# Substitutions in a nanobody against a Shewanella Knr4/Smi1-like protein

The target is a Knr4/Smi1-like domain-containing protein from Shewanella, or possibly one domain of it: MDMVNEMIAQMSSYWSTPKVAIHRGAEIPFKLRCSFFDGVEEYRLSGITANLPLEAKEFYLATDGATLFKDDKYGQWGLKIYCLDEIADATNRYQSERISDALEGDLIIGEFVGDSDYLLLRCNLKSADFGSVVIVSAIDSRIDWDVVAADLGIFLRKFNSFQGDKYWEIT

The starting nanobody, numbered sequentially rather than by an antibody scheme, is: QVQLQESGGGLVQPGGSLRLSCAASGFFIIYNDMRWYRQAPGEEREFVAFIKGIGGKTNYADSVKGRFTISRDNGKNTLYLQMNSLKPEDTAVYFCVAALGPGKDSWGQGTQVTVSS

Backbone model:
Amino acid sequence: MDMVNEMIAQMSSYWSTPKVAIHRGAEIPFKLRCSFFDGVEEYRLSGITANLPLEAKEFYLATDGATLFKDDKYGQWGLKIYCLDEIADATNRYQSERISDALEGDLIIGEFVGDSDYLLLRCNLKSADFGSVVIVSAIDSRIDWDVVAADLGIFLRKFNSFQGDKYWEIT
Amino acid sequence: QVQLQESGGGLVQPGGSLRLSCAASGFFIIYNDMRWYRQAPGEEREFVAFIKGIGGKTNYADSVKGRFTISRDNGKNTLYLQMNSLKPEDTAVYFCVAALGPGKDSWGQGTQVTVSS
């Protein structure tokens, strides 16, 4: 089963127009929308890293980036998942900004609106955390960063089920 | 359009207190990470204090821990910096900053704080 394509289909079906969202039991004061693009051709995937996890391949074959649960009114909420052409520059910037935290296989695939956090994908085949999704906290050292999902498919499922709330920040 | 306006700066003696305010408009501060930065003459901008949008987790530069408190009033859409036990080295222009994304910050114009005997 391809959870990535299931989640893209569900978000495209319901969230293609701005909708009310419930975060932590309350209606937030802006509507949220998801947007997707045409997928990339498979030959382009090897240009990112030799070790792209399966779920990330599935994602980029389906859509070259996305804007997930983006606030259309105030520009205060959402997740931008980068298109392929943006990933190298974002990863290089992260590496230069977070020298003491960056590890081999870190791939920056997105950024959050309304804060300074990144979405990080672990792309080191030699590591037990291969394919996991991590939040790069602007203010915390790596040891305190949240590992929010075992893979990108699980991340999308959780993020969708919380209607774009940052579920790792809910206590 | 995001707008930030600081106030409450001034001249104060060592050991004194000031409360800075940052009035925000065009957005709801509860949904954005907010920071205070400061810049002394001839120096780079220095991080002072942080408050997370949702959840309100705070963090401080070591030089101000225990003396400064960041807070907000969401009903007034206003960020605060309470500065106690002020020292001459706290003299700077203080900036209210709203995070809009990595590398995408909105800055206020700043308010001068001068700590002098």

Every structure described here, and every gain, loss or lack of change in binding, is estimated by computation rather than measured.

## Round 1

What happens when the nanobody's CDR1 loop takes Phe27 to Met, Phe28 to Asn and Asn32 to Glu?

Predicted affinity decreases sharply, so the starting design stays. Originally, Phe27 lies against target Gln76, Phe28 touches target Pro29 and Tyr74, and Asn32 hydrogen-bonds to Gln76. The variant cannot be placed reliably, but losing aromatic surface and adding negative charge near an acidic site are both plausible costs.

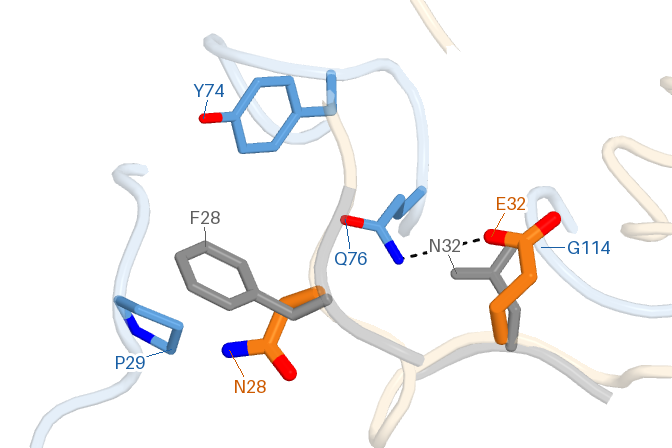
Nanobody Phe28 to Asn and Asn32 to Glu, with old side chains gray, new ones orange, and target Pro29, Tyr74, Gln76 and Gly114 blue. In every panel, a dashed line is a polar contact in that particular model; a bond that most other predictions lack is treated as absent in the text.

## Round 2

How do Tyr31 to Arg and Asp33 to Trp in CDR1 fare with Gly55 to Thr in CDR2?

Predicted binding is essentially unchanged, and none is kept. Arg31 retains the tyrosine's contacts with target Phe30 and Trp77 but trades target Pro29 and Gln76 for His23. Trp33 reaches target Ser116, Ala138 and Ile139, while Thr55 stays peripheral. Lost hydrogen bonds to target Gln76 and Ser116 may offset the added packing.

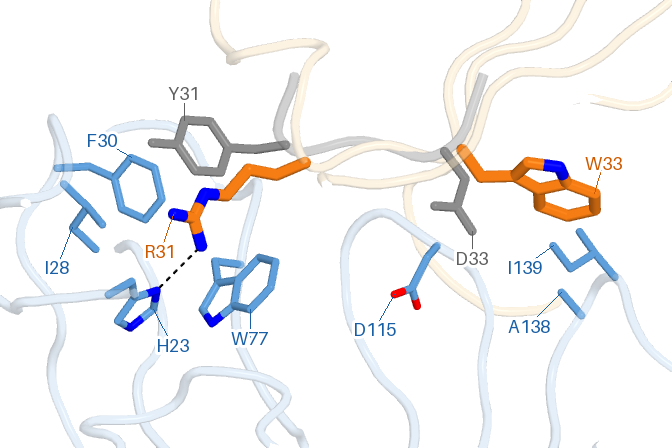
Nanobody Tyr31 to Arg and Asp33 to Trp, with target His23, Phe30, Trp77, Asp115 and Ile139.

## Round 3

What follows from Leu100 to Tyr and Gly101 to Asn in CDR3?

The nanobody is less likely to bind, by the model, and both are dropped. The original residues pair their backbone with that of target Gly114 and Asp115. Tyr100 instead engages target Tyr74 and Gln76, and Asn101 finds no lasting partner. The salt bridge from nanobody Lys104 to target Glu111 also disappears, suggesting that the loop shifts.

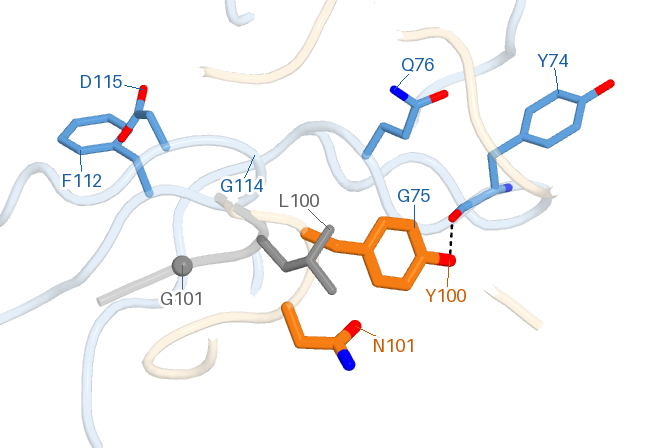
Nanobody Leu100 to Tyr and Gly101 to Asn, with target Tyr74, Gln76, Gly114 and Asp115.

## Round 4

What is the effect of Asn32 to Leu with Gly101 to Lys?

The pair is predicted to be very harmful and is discarded. Leu32 still touches target Gly114, but its hydrocarbon side chain cannot hydrogen-bond to target Gln76. Lys101 loses the backbone bond to target Asp115, and neighboring CDR3 contacts fall away. This loop may need the backbone freedom of glycine.

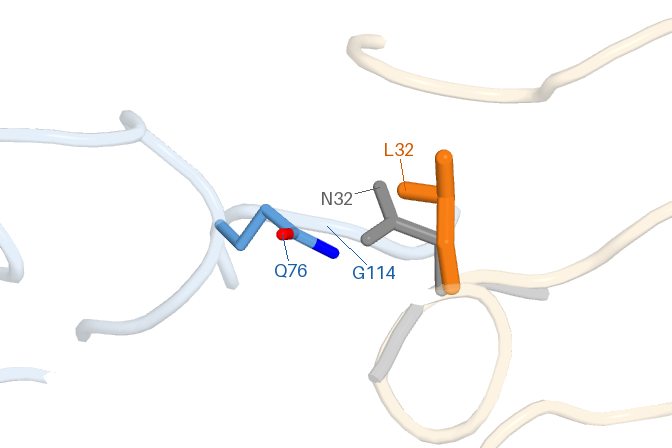
Nanobody Asn32 to Leu beside target Gln76 and Gly114.

## Round 5

How does the design respond to Asp33 to Tyr and Pro102 to Ile?

Predicted binding is reduced, so neither is adopted. Tyr33 keeps the aspartate's contacts with target Gly114 and Asp115. In CDR3, Pro102 rests against target Glu111, Ser116 and Tyr118, whereas isoleucine leaves Ser116 and Tyr118 for target Lys80 and Val113. Proline's compact ring may suit that patch better, though CDR1 also loses contacts with target Gln76.

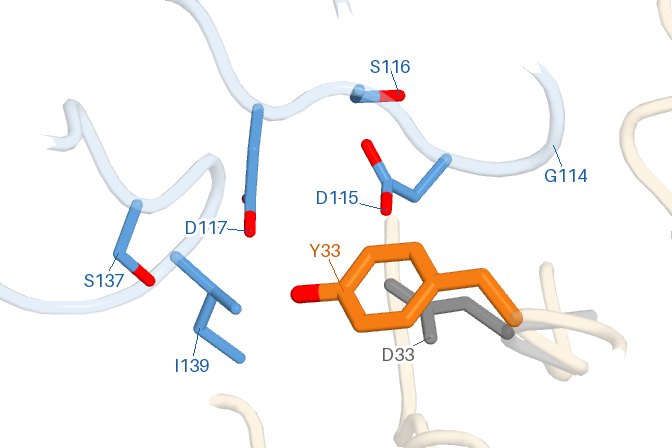
Nanobody Asp33 to Tyr near target Gly114, Asp115, Asp117 and Ile139.

## Round 6

What do Tyr31 to Ser and Arg35 to Tyr do in CDR1?

They make binding far less likely, by the model, and are rejected. Tyr31 normally sits among target Pro29, Phe30, Gln76 and Trp77, and Arg35 hydrogen-bonds to target Ser116. Serine is probably too small to cover that largely nonpolar patch, but no dependable structure emerges to show which substitution matters.

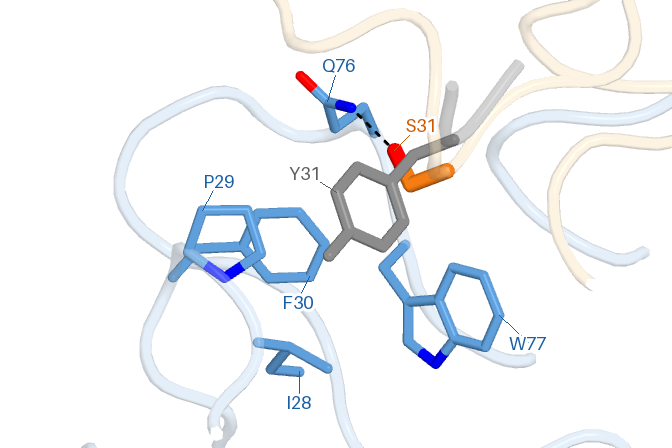
Nanobody Tyr31 to Ser among target Pro29, Phe30, Gln76 and Trp77.

## Round 7

What if Asp33 to Tyr is paired with Leu100 to Gln?

Predicted affinity stays about level, and the starting design remains the best design so far. Here Tyr33 extends to target Ser116, Ala138 and Ile139, as tryptophan does in round 2. Gln100 gives up leucine's backbone bond to target Gly114 and only grazes the surface, so gains and losses may cancel.

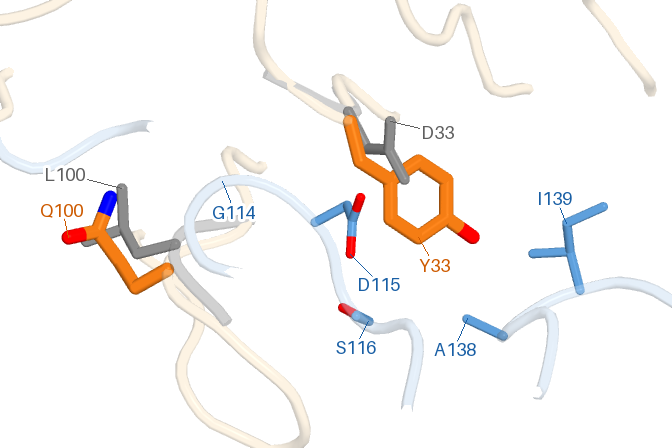
Nanobody Asp33 to Tyr and Leu100 to Gln, with target Gly114, Asp115, Ala138 and Ile139.

## Round 8

Where do Tyr31 to Phe and Ala99 to His lead?

Predicted binding is greatly reduced, and both are set aside. Phenylalanine removes only a hydroxyl from the ring facing target Phe30 and Trp77, while histidine adds bulk where CDR3's small Ala99 meets target Asp115. Crowding is a reasonable guess, but the modelled complex is too uncertain to confirm it.

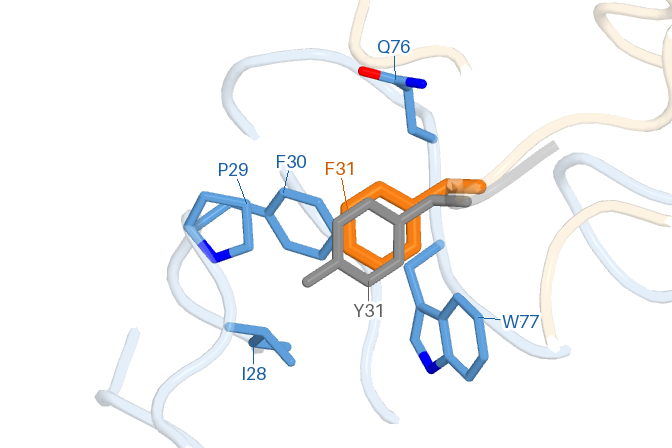
Nanobody Tyr31 to Phe among target Pro29, Phe30, Gln76 and Trp77.

## Round 9

How do Lys52 to Arg in CDR2 and Gly101 to Asp in CDR3 play out?

Predicted affinity decreases, and the original residues stay. Lys52 forms salt bridges with target Asp115, Asp117 and Glu169, of which arginine misses Asp115. Asp101 gains a salt bridge to target Lys70 but loses glycine's backbone bond, and nanobody Pro102 and Lys104 shed contacts. The new charge pair apparently cannot repay those losses.

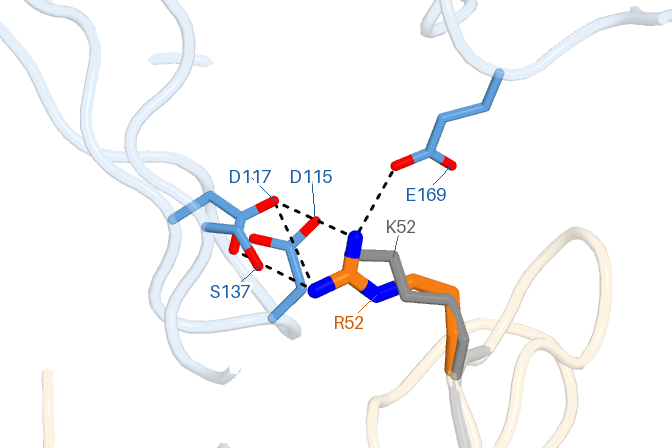
Nanobody Lys52 to Arg beside target Asp115, Asp117 and Glu169.

## Round 10

What comes of Lys57 to Arg in CDR2 and Leu100 to Arg in CDR3?

Predicted affinity increases, making this the best design so far. Arg57 preserves lysine's salt bridge to target Asp140 and also leans on target Ile139. Arg100 exchanges the backbone bond to target Gly114 for hydrogen bonds to the backbone of target Tyr74 and Gly75. Arginine's reach and hydrogen-bonding capacity may help at either position, despite some lost contacts with target Gln76 and Asp115.

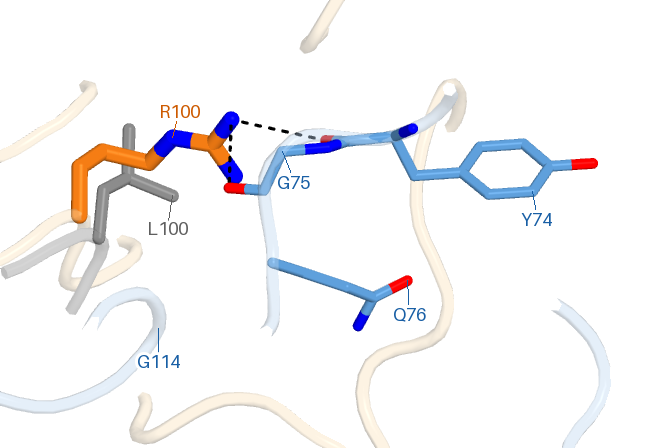
Nanobody Leu100 to Arg near target Tyr74, Gly75, Gln76 and Gly114.

## Round 11

With those arginines in place, what do Gly26 to Lys, Phe28 to Ile and Asp33 to Leu do?

Together they are predicted to be helpful, and all are carried forward. Lys26 lies against target Tyr74, which glycine hardly reaches. Ile28 keeps phenylalanine's packing with target Pro29, Phe30 and Tyr74. Leu33 preserves the backbone bond to target Gly114, reaches target Ile139 and removes a negative charge beside target Asp115 and Asp117. Relieving that repulsion may contribute, although earlier combinations that remove it bring no net gain.

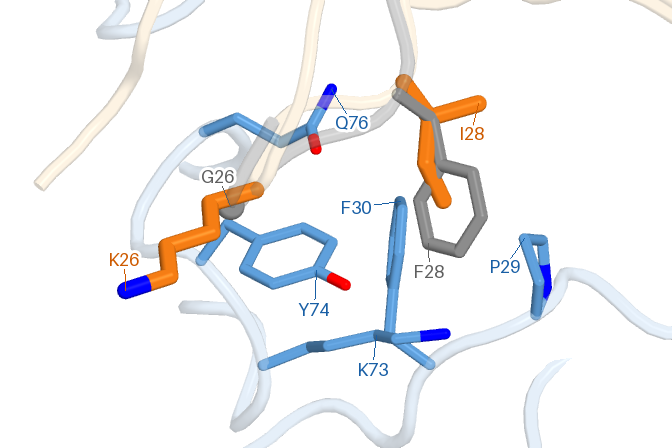
Nanobody Phe28 to Ile and Gly26 to Lys, with target Pro29, Phe30, Tyr74 and Gln76.

## Round 12

What happens when CDR2 takes Gly53 to Ser and Ile54 to Leu?

Predicted binding is improved, and both join the best design so far. Where glycine has no stable partner, Ser53 hydrogen-bonds to target Asp115 through its backbone and its hydroxyl. Position 54 moves from target Arg24 to Trp77, a natural partner for leucine. The backbone of nanobody Leu33 also bonds to Asp115, and this network may outweigh the lost salt bridge from nanobody Lys52 to target Asp117.

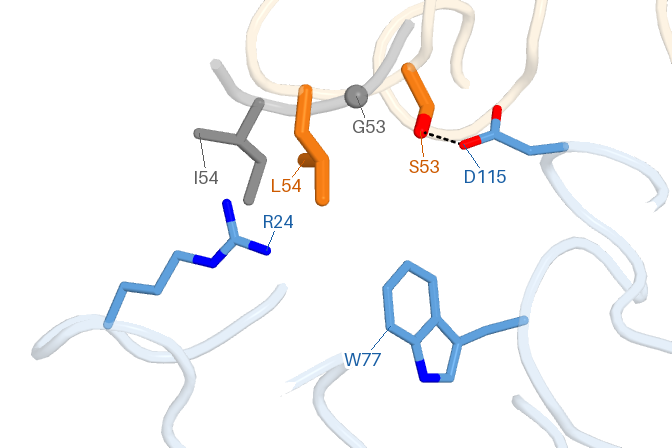
Nanobody Ile54 to Leu and Gly53 to Ser, with target Arg24, Trp77 and Asp115.

## Round 13

How do Phe27 to Ile, Ile28 to Phe and Ser53 to Tyr compare with that design?

The variant is less likely to bind, by the model, and is not kept. Positions 27 and 28 hold the same partners as before. Tyr53 spreads over target Trp77, Asp115, Lys166 and Glu169 but forfeits serine's hydrogen bonds, and nanobody Leu33 and Lys52 lose their polar links to Asp115. Broader packing seems a poor replacement for that network.

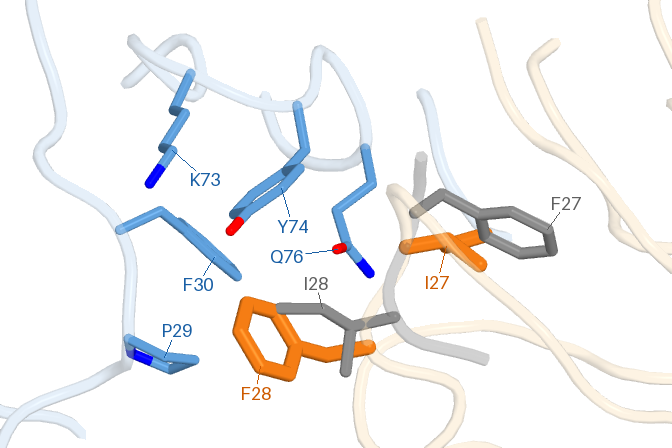
Nanobody Ile28 to Phe and Phe27 to Ile, with target Pro29, Phe30, Tyr74 and Gln76.

## Round 14

What is the result of Arg100 to Phe and Pro102 to Arg?

Predicted affinity falls steeply, and the pair is dropped. Phe100 touches target Gly75, but its ring cannot supply arginine's hydrogen bond to the backbone of target Tyr74. Arg102 bonds to target Tyr118, yet loses proline's packing against target Glu111 and Ser116 and approaches target Arg98. Repulsion and the loss of bonds around target Asp115 may both contribute.

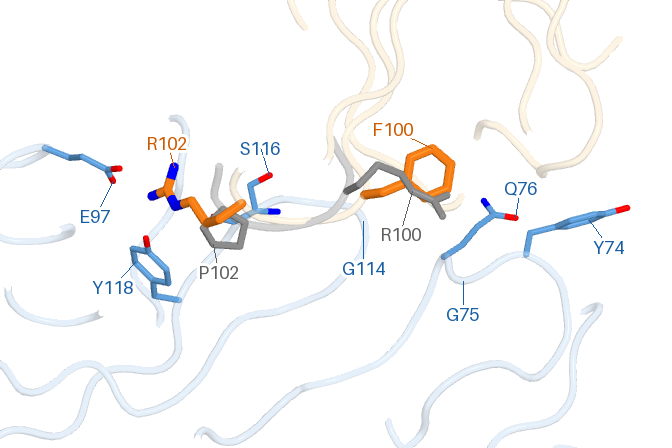
Nanobody Pro102 to Arg and Arg100 to Phe, with target Tyr74, Gly75, Ser116 and Tyr118.

## Round 15

What about Ile28 to Thr, Asn32 to Gln and Ala99 to Gln?

This set is predicted to be strongly harmful and goes no further. Thr28 keeps the backbone bond to target Gln76 but loses isoleucine's packing with target Pro29, Phe30 and Tyr74. The longer Gln32 bonds to target Gly114 instead of Gln76, and Gln99 settles against target Ser116. Nanobody Lys26 and Phe27 also lose their contacts, suggesting that this end of CDR1 loosens.

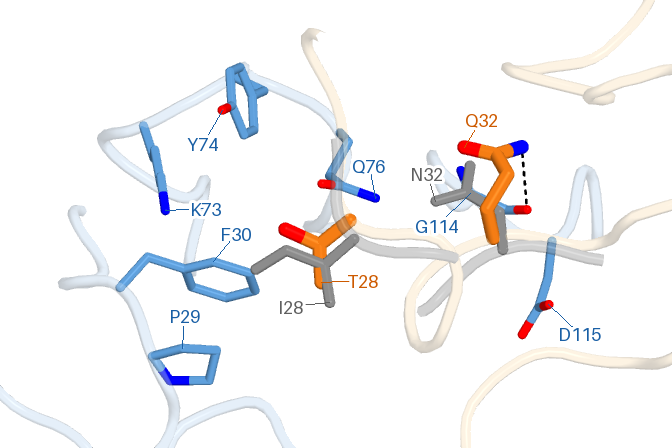
Nanobody Ile28 to Thr and Asn32 to Gln, with target Pro29, Phe30, Tyr74, Gln76 and Gly114.

## Round 16

How does the nanobody fare with Phe27 to Leu and Arg35 to Tyr?

Predicted binding is much reduced, so neither stays. The local contacts do not explain it: Leu27 still meets target Gln76, and Tyr35, like the arginine, merely brushes target Ala138 and Ile139. The effect may be indirect, since nanobody Leu33 and Ser53 lose their backbone bonds to target Asp115.

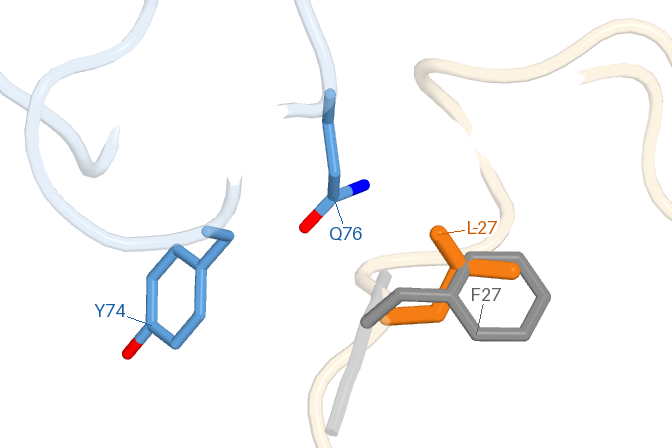
Nanobody Phe27 to Leu beside target Tyr74 and Gln76.

## Round 17

What do Phe27 to Arg, Lys52 to Ser and Pro102 to Val bring?

They bring a large decrease in predicted affinity and are discarded. Serine cannot form lysine's salt bridges with target Asp115 and Glu169, and the rings that rest against target Gln76 and Tyr118 are removed too. With no trustworthy placement of the variant, the cause remains open.

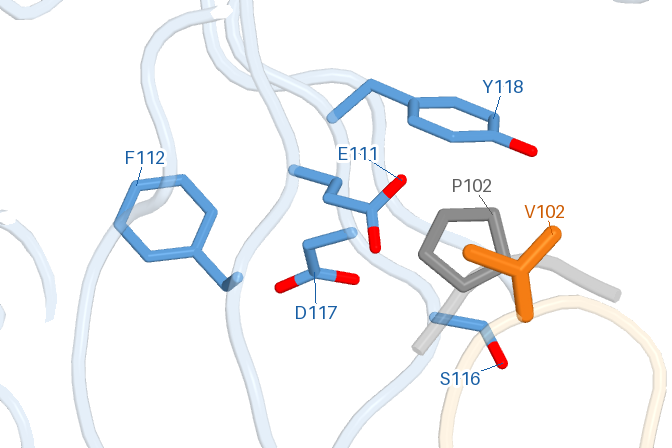
Nanobody Pro102 to Val near target Glu111, Ser116 and Tyr118.

## Round 18

What changes with Leu33 to Phe and Arg100 to Val?

Binding becomes less likely, by the model, and the best design so far stands. Phe33 adds contact with target Ser116, but both it and nanobody Ser53 stop hydrogen-bonding to target Asp115. Val100 regains the backbone pairing with target Gly114 while giving up arginine's bond to target Tyr74. The lost polar contacts probably outweigh the additions.

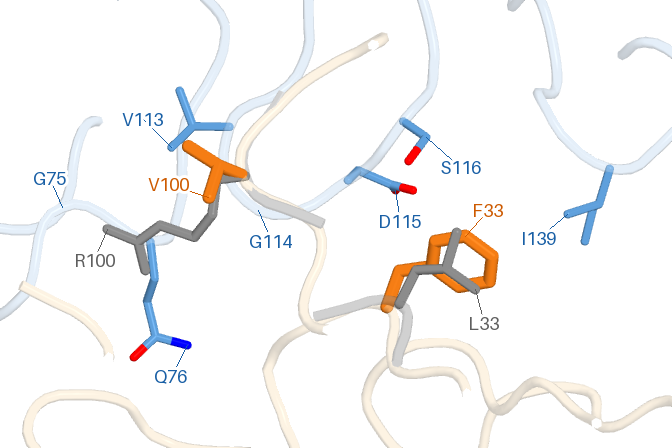
Nanobody Leu33 to Phe and Arg100 to Val, with target Gly114, Asp115, Ser116 and Ile139.

## The best design and what the target favors

The overall best design comes from round 12 and is predicted to bind far better than the start. It carries Gly26 to Lys, Phe28 to Ile, Asp33 to Leu, Gly53 to Ser, Ile54 to Leu, Lys57 to Arg and Leu100 to Arg.

Its sequence is: QVQLQESGGGLVQPGGSLRLSCAASKFIIIYNLMRWYRQAPGEEREFVAFIKSLGGRTNYADSVKGRFTISRDNGKNTLYLQMNSLKPEDTAVYFCVAARGPGKDSWGQGTQVTVSS

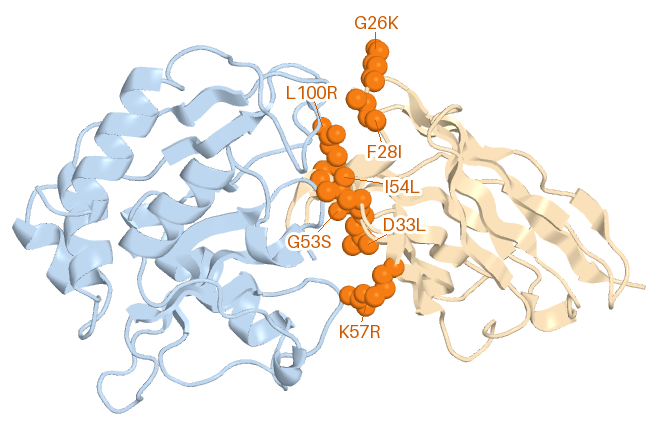
The whole final complex, with the target pale blue, the nanobody pale orange and side chains that differ from the start as orange spheres.

Because the substitutions always come in groups, preferences at single positions are inferences. Around the target's acidic Asp115, the predictions favor an uncharged nanobody residue such as leucine at 33, a small hydrogen-bond donor such as serine at 53, and lysine at 52, which also reaches target Glu169. Positive side chains at nanobody positions 57 and 104 pair with target Asp140 and Glu111.

Over target Pro29, Phe30, Tyr74 and Trp77, they favor hydrophobic or aromatic cover from nanobody Ile28, Tyr31 and Leu54, with Lys26 alongside. Nanobody Phe27 and Asn32 hold target Gln76. In CDR3, the preferred pattern is a small Ala99, Arg100 bonding to the target's backbone, a flexible Gly101, and Pro102 seated against target Tyr118.

The predictions argue against combinations that put small polar residues at nanobody positions 28 or 31, enlarge 99, replace Asn32, Gly101 or Pro102, or place tyrosine at 35. They also disfavor extra packing that comes at the expense of the hydrogen bonds to target Asp115.